Biochemist: The target is methylated-DNA--[protein]-cysteine S-methyltransferase from Legionella: MLAVADENFLHLLEFVDCTDLSDKIRRLQQQTRSKLVFGMTSPLLAIQQELSAYFSGELRTFKTPFLLAGSDFQNMVWQVLYSIPYGTLKSYSELAFMLERPKAYRAVAHANATNQIAILIPCHRIVRNNGQLAGYNGGIKRKAWLIAHEQKTGSGGSSNRN

The starting design is a 91-residue minibinder: SPELYISLFLFLALLQAANDDDDDDDDDDDDDDDDVGDGGSASSRRARRRRRRASRAYSFVQENLSPDTSEEDRQEVRRLWRKAFEAFNAA

Predicted structure:
């Protein structure tokens, strides 16, 4: 995965093989008027450690500070996504309802698809009403893997002592 | 001027899931290399498209890193992407 941050906030976390990665980075540079440098900052170290713990099944909540820089509507959708608990699924219709915008399900689906911070903003937890996974920037198999990983390690609360 | 820092992280589970992916949703880009390799199977063509996107991302990053970027840092970026490509091929 590729990550982009400033000294204080994570801005981007995405799969290196997604179709629009160059466009995401270019837009981010234009919005911030920043030069791109190779290195590590406190948010990059934090997200690296948290992703490692996530894939081991030990993390439930990301604490890495992040910055949302979309439209007002996109930011609202991403904030509601961030509130969706580990190991749970919501439909696109449920997400639209949570936003008090039940007729805007296409715009909600588009905002979900334009997520810039994969996994931390859990757009993989949104599925169709019939249980179909729909699209994902990392591909359907990765979406299925993330869902199954969280269900296997997650909120069933069986042997895990939190 | 303000700076944006870029890094690469490798997680084996995500690379394995990508290689097992045979979905049709990733065909947004104009890919014309349909008959290379194992006779143009849909699974093989998708794997090649994913590797090409990752290769284009590498070139974009190297071209868009600040001109002040040291050769040492450019070599480290190359090393990290090479590990990613090796993991793509091993899975």
């Amino acid at each position: 995965m590729l990550a982009v941050a400033d000294e204080n906030f994570l801005h981007l976390l995405e799969f290196v093989d997604c179709t629009d990665l160059s466009d995401k980075i270019r837009r981010l540079q234009q919005q911030t008027r920043s030069k791109l440098v190779f290195g590590m900052t406190s948010p990059l170290l934090a997200i690296q450690q948290e992703l490692s713990a996530y894939f081991s099944g030990e993390l439930r909540t990301f604490k890495t500070p992040f910055l949302l820089a979309g439209s007002d509507f996109q930011n609202m959708v991403w904030q509601v996504l961030y509130s969706i608990p580990y190991g749970t699924l919501k439909s696109y219709s449920e997400l639209a309802f949570m936003l008090e915008r039940p007729k805007a399900y296409r715009a909600v689906a588009h905002a979900n698809a334009t997520n810039q911070i994969a996994i931390l903003i859990p757009c993989h937890r949104i599925v169709r009403n019939n249980g179909q996974l729909a699209g994902y920037n990392g591909g359907i198999k990765r979406k299925a893997w993330l869902i199954a990983h969280e269900q296997k390690t997650g909120s069933g609360g069986s042997s895990n002592r939190n | 001027s303000p700076e944006l820092y870029i890094s690469l992280f490798l997680f084996l589970a995500l690379l394995q899931a990508a290689n097992d992916d045979d979905d049709d949703d990733d065909d947004d880009d104009d890919d014309d290399d349909d008959d290379v390799g194992d006779g143009g199977s849909a699974s093989s063509r998708r794997a090649r498209r994913r590797r090409r996107r990752a290769s284009r991302a590498y070139s974009f990053v190297q071209e868009n890193l600040s001109p002040d970027t040291s050769e040492e840092d450019r070599q480290e970026v190359r090393r990290l992407w090479r590990k990613a490509f090796e993991a793509f091929n091993a899975a």

How does it sit?

Structural biologist: Every structure and binding outcome here is computed, not measured. The binder's strand pairs with target strands, placing Leu4, Ile6 and Phe9 against largely hydrophobic surfaces. Its first helix meets target Arg142 and Trp145, its second target Asp17 and Ile25, and its third target Phe38. This is our parent sequence, and edits carry forward only when predicted binding improves.

Biochemist: Is the Ala17Glu, Asp20Asn, Arg50Leu, Val61Ile variant a stronger binder?

Structural biologist: No, it is predicted weaker. In the first helix, Glu17 loses alanine's contact with target Arg142. In the second, Leu50 cannot keep arginine's salt bridge to target Asp17. Either loss may outweigh Ile61's added packing against target Leu2.

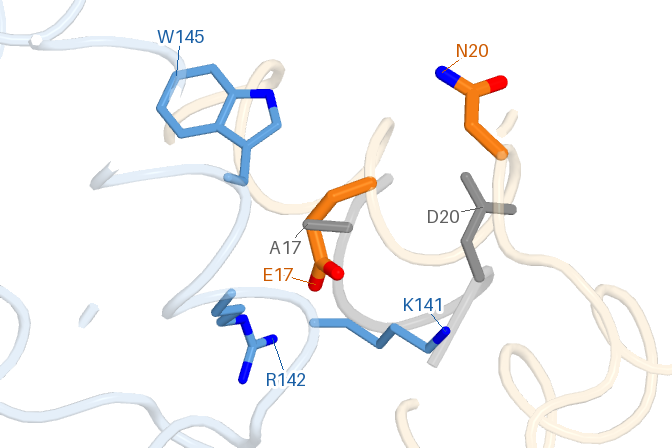
Ala17Glu and Asp20Asn near target Lys141, Arg142 and Trp145, with old side chains gray, new ones orange and target residues blue. Throughout, dashed lines are the polar contacts of just the one model drawn; the discussion ignores those that don't recur across predictions.

Biochemist: True or false: Phe11Tyr, Arg50Ala, Phe60Tyr and Asn64Leu together loosen binding.

Structural biologist: True, predicted binding is far weaker. Tyr11 adds a hydrogen bond to the target's Gln48 backbone, but Ala50 loses the salt bridge, and Tyr60 leaves target Ser22, Ile25 and Arg26. Leu64 partly covers that patch, apparently without compensating.

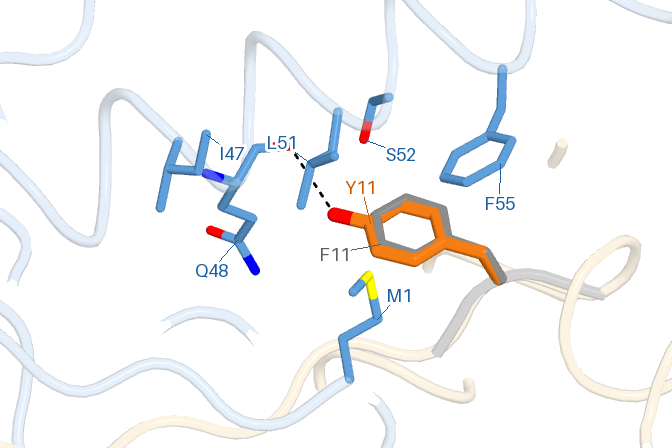
Phe11Tyr beside target Gln48, Leu51, Ser52 and Phe55.

Biochemist: Is Ile6Val with Ser7Gln bad news for binding?

Structural biologist: No, good news: predicted binding rises, and both strand edits join the parent sequence. Val6 keeps isoleucine's contacts and adds target Phe38. The longer Gln7 retains serine's hydrogen bonds while reaching target Phe38, Met40 and Leu44. Extra packing on an intact strand probably explains the gain.

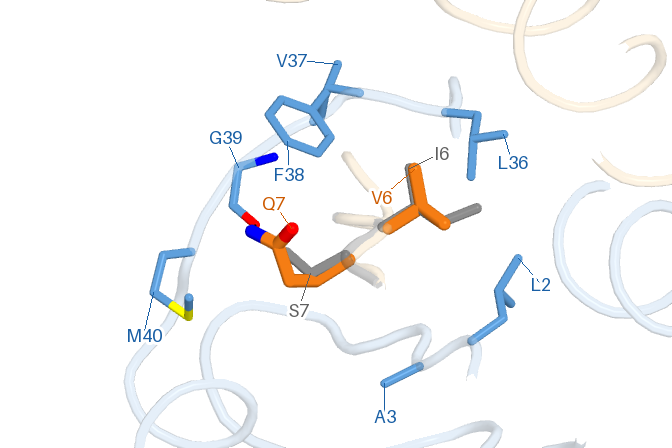
Ile6Val and Ser7Gln among target Leu2, Phe38, Gly39 and Met40.

Biochemist: Would Asp20Ala with Phe60Asn be a step backward?

Structural biologist: Yes, modelled binding worsens sharply. Asp20 only grazes target Lys141, whereas Phe60 covers target Ser22, Ile25 and Arg26. Neither replacement holds a contact. Trading that broad ring for a small polar amide is the likelier cause.

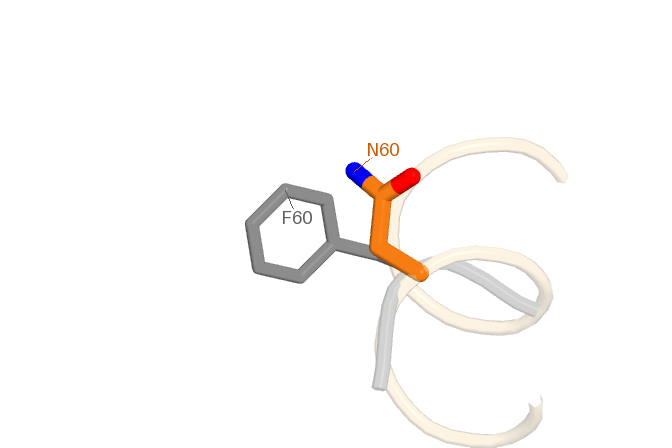
Phe60Asn, with the old binder laid onto the new pose and no target residue near enough to draw.

Biochemist: Does the Glu3Gly, Asp21Leu, Asp22Asn, Phe88Gln variant bind more strongly than the parent sequence?

Structural biologist: No, it is predicted much weaker. Gly3 gives up packing against target Lys35 and Val37, along with a salt bridge, and neighbouring Pro2 loses a backbone hydrogen bond. Flexible glycine may fray the strand. Leu21 and Gln88 also loosen contacts, so the blame is uncertain.

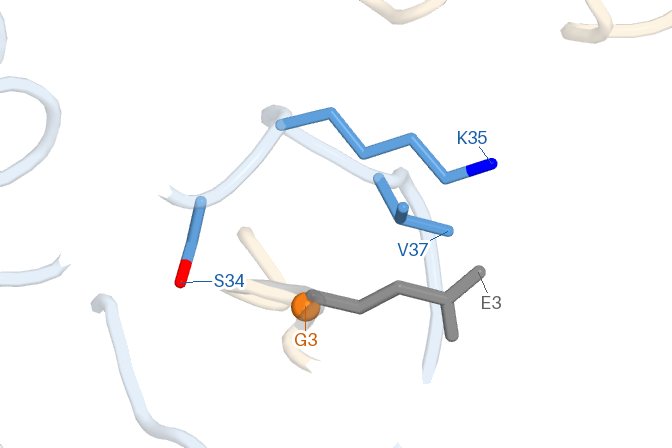
Glu3Gly beside target Ser34, Lys35 and Val37.

Biochemist: True or false: the Glu3Arg, Phe11Tyr variant binds less tightly.

Structural biologist: False; predicted binding is roughly equal. Arg3 puts a like charge beside target Lys35 but still lies against it and Val37, suggesting that packing matters more here than the salt bridge. Tyr11's hydrogen bond to target Gln48 could also offset a cost.

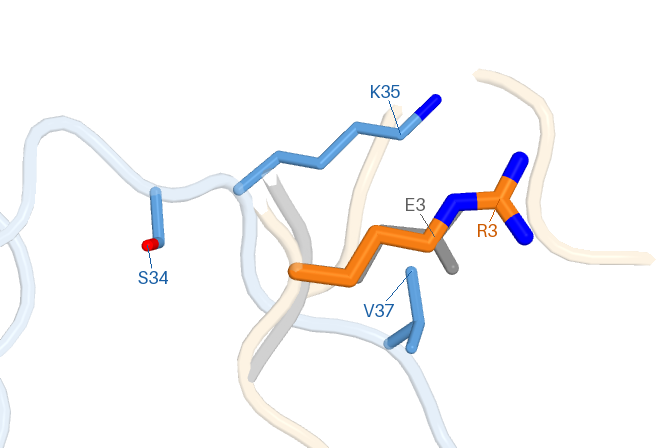
Glu3Arg beside target Ser34, Lys35 and Val37.

Biochemist: Are Asp38Gly, Ser41Thr, Ala54Val and Ala57Met bad news?

Structural biologist: No, computed binding improves, and all four enter the parent sequence. On the second helix, Ala57 hardly reaches the target, while the long, flexible Met57 settles against target Leu2, Leu21 and Ser22. Val54 meets target Asp17 instead of Val16. Neither loop position, 38 or 41, holds a contact, so the helix edits plausibly supply the gain, though none is isolated.

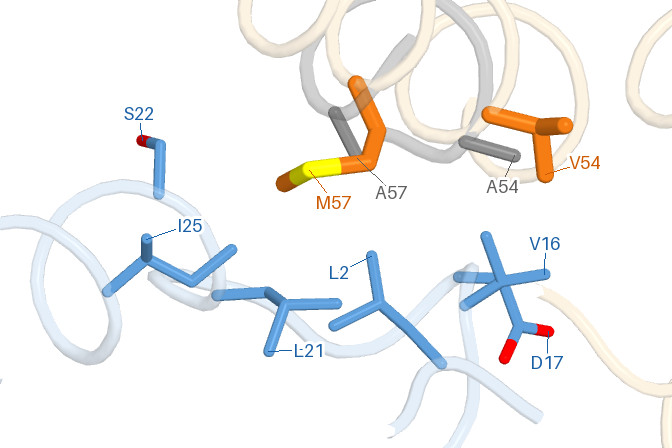
Ala57Met and Ala54Val near target Leu2, Asp17, Leu21 and Ser22.

Biochemist: Would Phe9Ile, Ala13Pro, Asp68Glu and Phe88Leu set the binder back?

Structural biologist: No, the prediction is more like standing still. Ile9 keeps the backbone bond to target Met1, trading target Ala3, Met40 and Leu44 for Ile47 and Leu51. In the third helix, Leu88 lets go of target Val16 and Asp17, so that ring looks dispensable here.

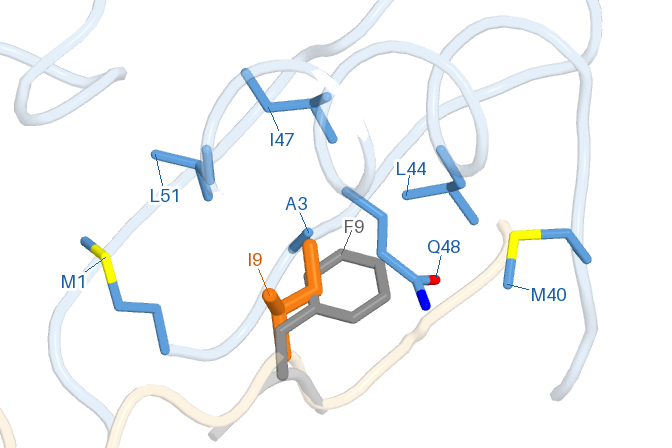
Phe9Ile among target Met40, Leu44, Ile47 and Leu51.

Biochemist: Is the Arg50Met, Val61Phe variant stronger?

Structural biologist: No, weaker by prediction. Phe61 reaches target Leu2, Ile25 and Leu36, well beyond valine's range, but Met50 and Val54 slip from target Asp17. Losing arginine near that acid may hurt, or the bulky ring may displace the second helix.

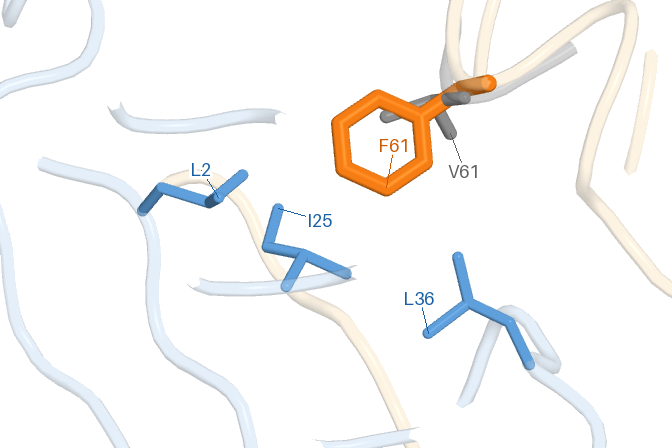
Val61Phe against target Leu2, Ile25 and Leu36.

Biochemist: True or false: Phe9Trp with Asp27Glu weakens binding.

Structural biologist: False; expected binding is about the same. Trp9 occupies phenylalanine's hydrophobic site, exchanging target Met40 for Ile47, so there seems to be room for a larger ring. Loop position 27 has no lasting contact either way.

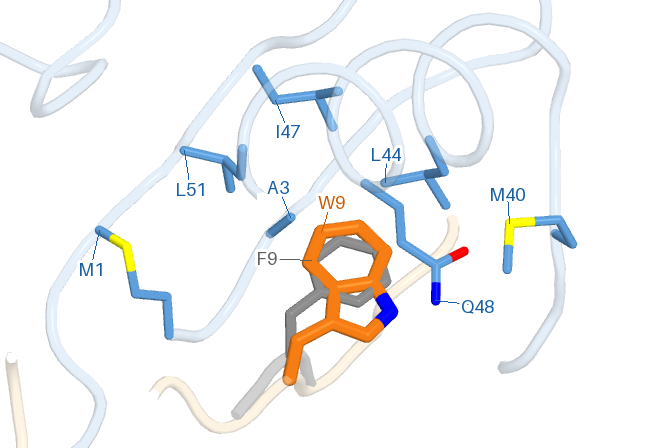
Phe9Trp among target Ala3, Met40, Leu44 and Ile47.

Biochemist: Do Phe9Ala, Ala13Pro, Ala18Gly and Glu76Leu spell trouble?

Structural biologist: Yes, predicted binding suffers. Ala9 keeps its backbone bond but is too short to reach target Ala3, Met40, Leu44 or Gln48. Pro13 and Leu76 retain their predecessors' partners. The emptied site is a likely cause, although proline and glycine could also destabilize the first helix.

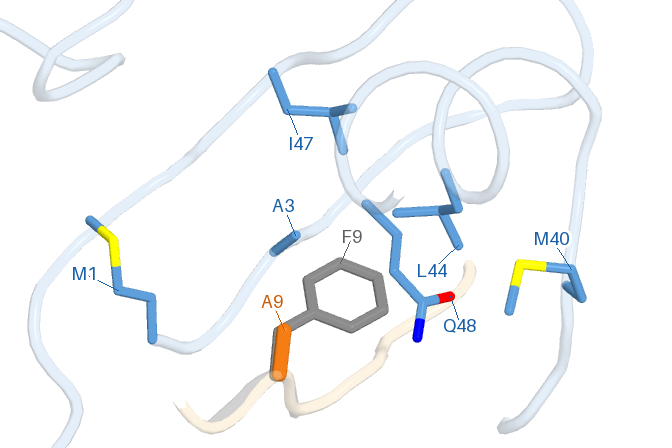
Phe9Ala near target Ala3, Met40, Leu44 and Gln48.

Biochemist: Would Leu4Tyr, Phe9Ile, Phe11Leu and Ala17Ile be a step backward?

Structural biologist: Yes, modelled binding worsens. In the strand, Tyr4 gains a hydrogen bond to target Thr32 but loses Gln29, and Ile9 gives up target Ala3, Met40 and Leu44. Leu11 swaps target Ser52 for Met1, while Ile17 loses target Trp145. Several packing losses may add up.

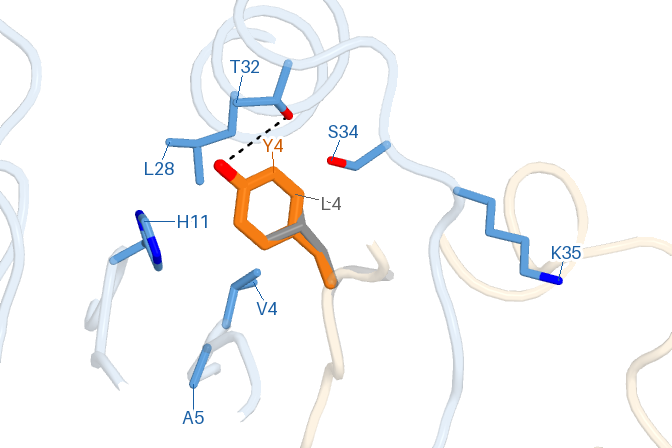
Leu4Tyr among target Val4, His11, Leu28 and Thr32.

Biochemist: Does Phe9Trp with Ala18Arg make a stronger binder?

Structural biologist: No, it is predicted equivalent. Trp9 again trades target Met40 for Ile47. In the first helix, Arg18 only brushes target Arg142, much as alanine does.

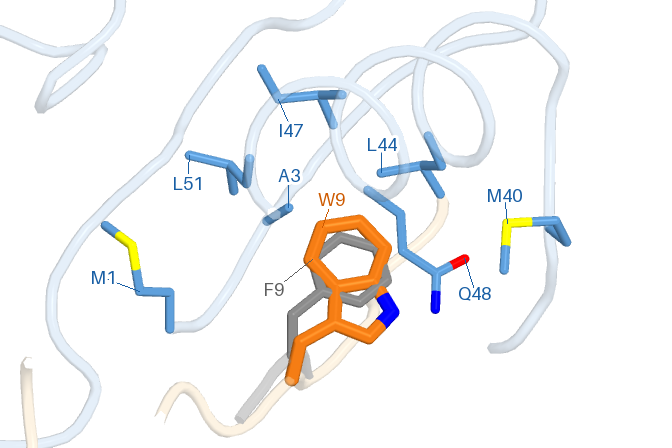
Phe9Trp near target Met40, Leu44, Ile47 and Gln48.

Biochemist: True or false: Ala18Arg with Asp68Glu binds less tightly than the parent sequence.

Structural biologist: False; computed binding is roughly level. The longer Glu68 turns a glancing loop contact into a salt bridge with target Lys35. Arg18 now rests against target Asp17 and Arg142, where repulsion between the arginines may cancel any benefit.

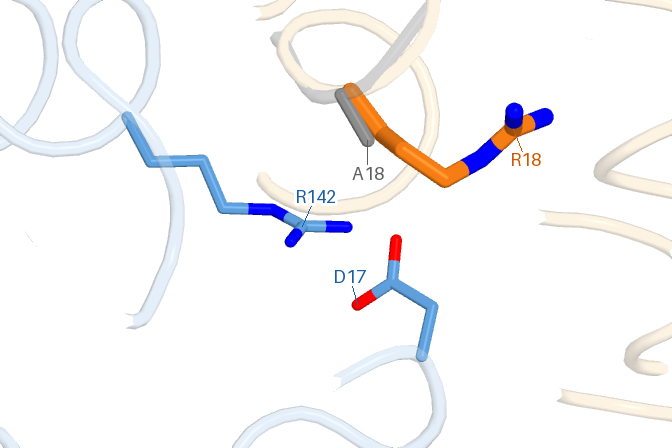
Ala18Arg beside target Asp17 and Arg142.

Biochemist: Are Tyr5Leu, Gln7Val, Ala18Gln and Phe60Trp bad news?

Structural biologist: Yes, predicted binding suffers badly. The pose shifts as the strand slips by one residue: Leu5 takes Leu4's site, and Val7 takes Val6's. Tyr5's hydrogen bond to target Glu7 and Gln7's to target Gly39 disappear, while Trp60 keeps phenylalanine's partners. The original strand pattern probably helps set the register.

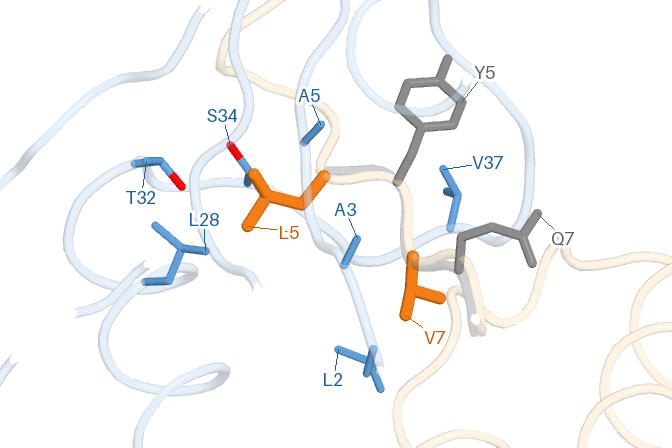
Tyr5Leu and Gln7Val near target Leu2, Leu28, Ser34 and Val37.

Biochemist: Would Leu4Tyr, Gln7Leu, Phe11Met and Ser66Trp move things backward?

Structural biologist: Yes, a long way in the prediction. In the parent sequence, Leu4, Gln7 and Ser66 hydrogen-bond to the target's backbone, and Phe11 lies against target Leu51 and Phe55. The variant cannot be placed reliably, so contacts cannot show which edit is responsible.

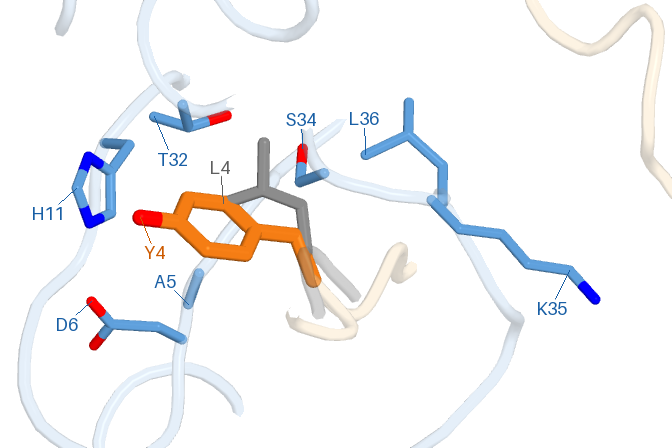
Leu4Tyr with target His11, Thr32, Ser34 and Lys35.

Biochemist: Is the Phe9Trp, Val77Met variant stronger?

Structural biologist: No, it is predicted weaker. Trp9 fills its usual site, and Met77, in the third helix, touches target Phe38 as valine does. Because the other Trp9 variants hold level, suspicion falls on Val77Met, but the contacts do not explain the drop.

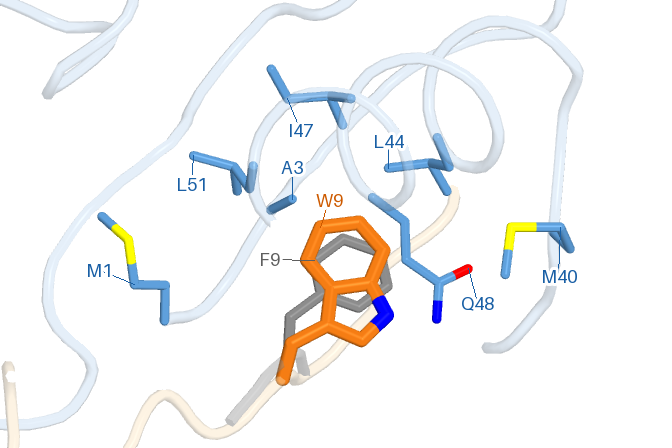
Phe9Trp among target Leu44, Ile47, Gln48 and Leu51.

Biochemist: Which design comes out best?

Structural biologist: The predictions favor the one carrying Ile6Val, Ser7Gln, Asp38Gly, Ser41Thr, Ala54Val and Ala57Met: SPELYVQLFLFLALLQAANDDDDDDDDDDDDDDDDVGGGGTASSRRARRRRRRVSRMYSFVQENLSPDTSEEDRQEVRRLWRKAFEAFNAA

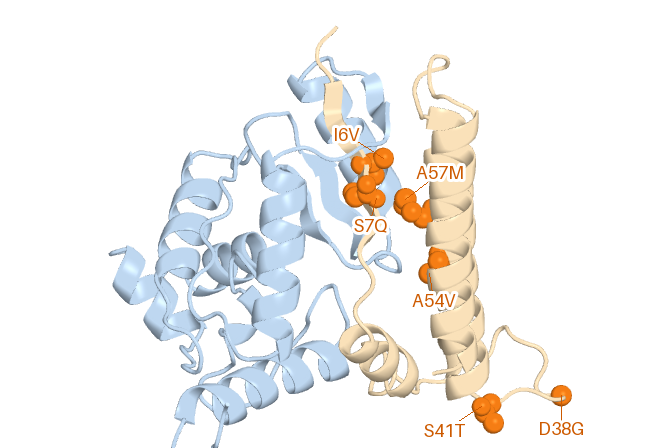
The final complex, with the target pale blue, the binder pale orange and side chains that differ from the start as orange spheres.

Biochemist: So what does this target want from a binder?

Structural biologist: The predictions favor a strand paired in register, with aliphatic Leu4 and Val6 alternating with Tyr5 and Gln7, which both pack and hydrogen-bond. Binder position 9 suits a large hydrophobic side chain, and 11 an aromatic one. On the second helix, they favor Arg50 and Val54 by target Asp17, a long nonpolar side chain at 57, and Phe60 against target Ile25. Val77 is best left beside target Phe38.

They argue against glycine in the strand, aliphatic replacements at both 5 and 7, a tiny residue at 9 and a small polar one at 60, though all these lessons come from combined edits. Extra bulk or another salt bridge does not guarantee improvement. The predicted gains come where side chains reach more hydrophobic surface while the main anchors stay seated.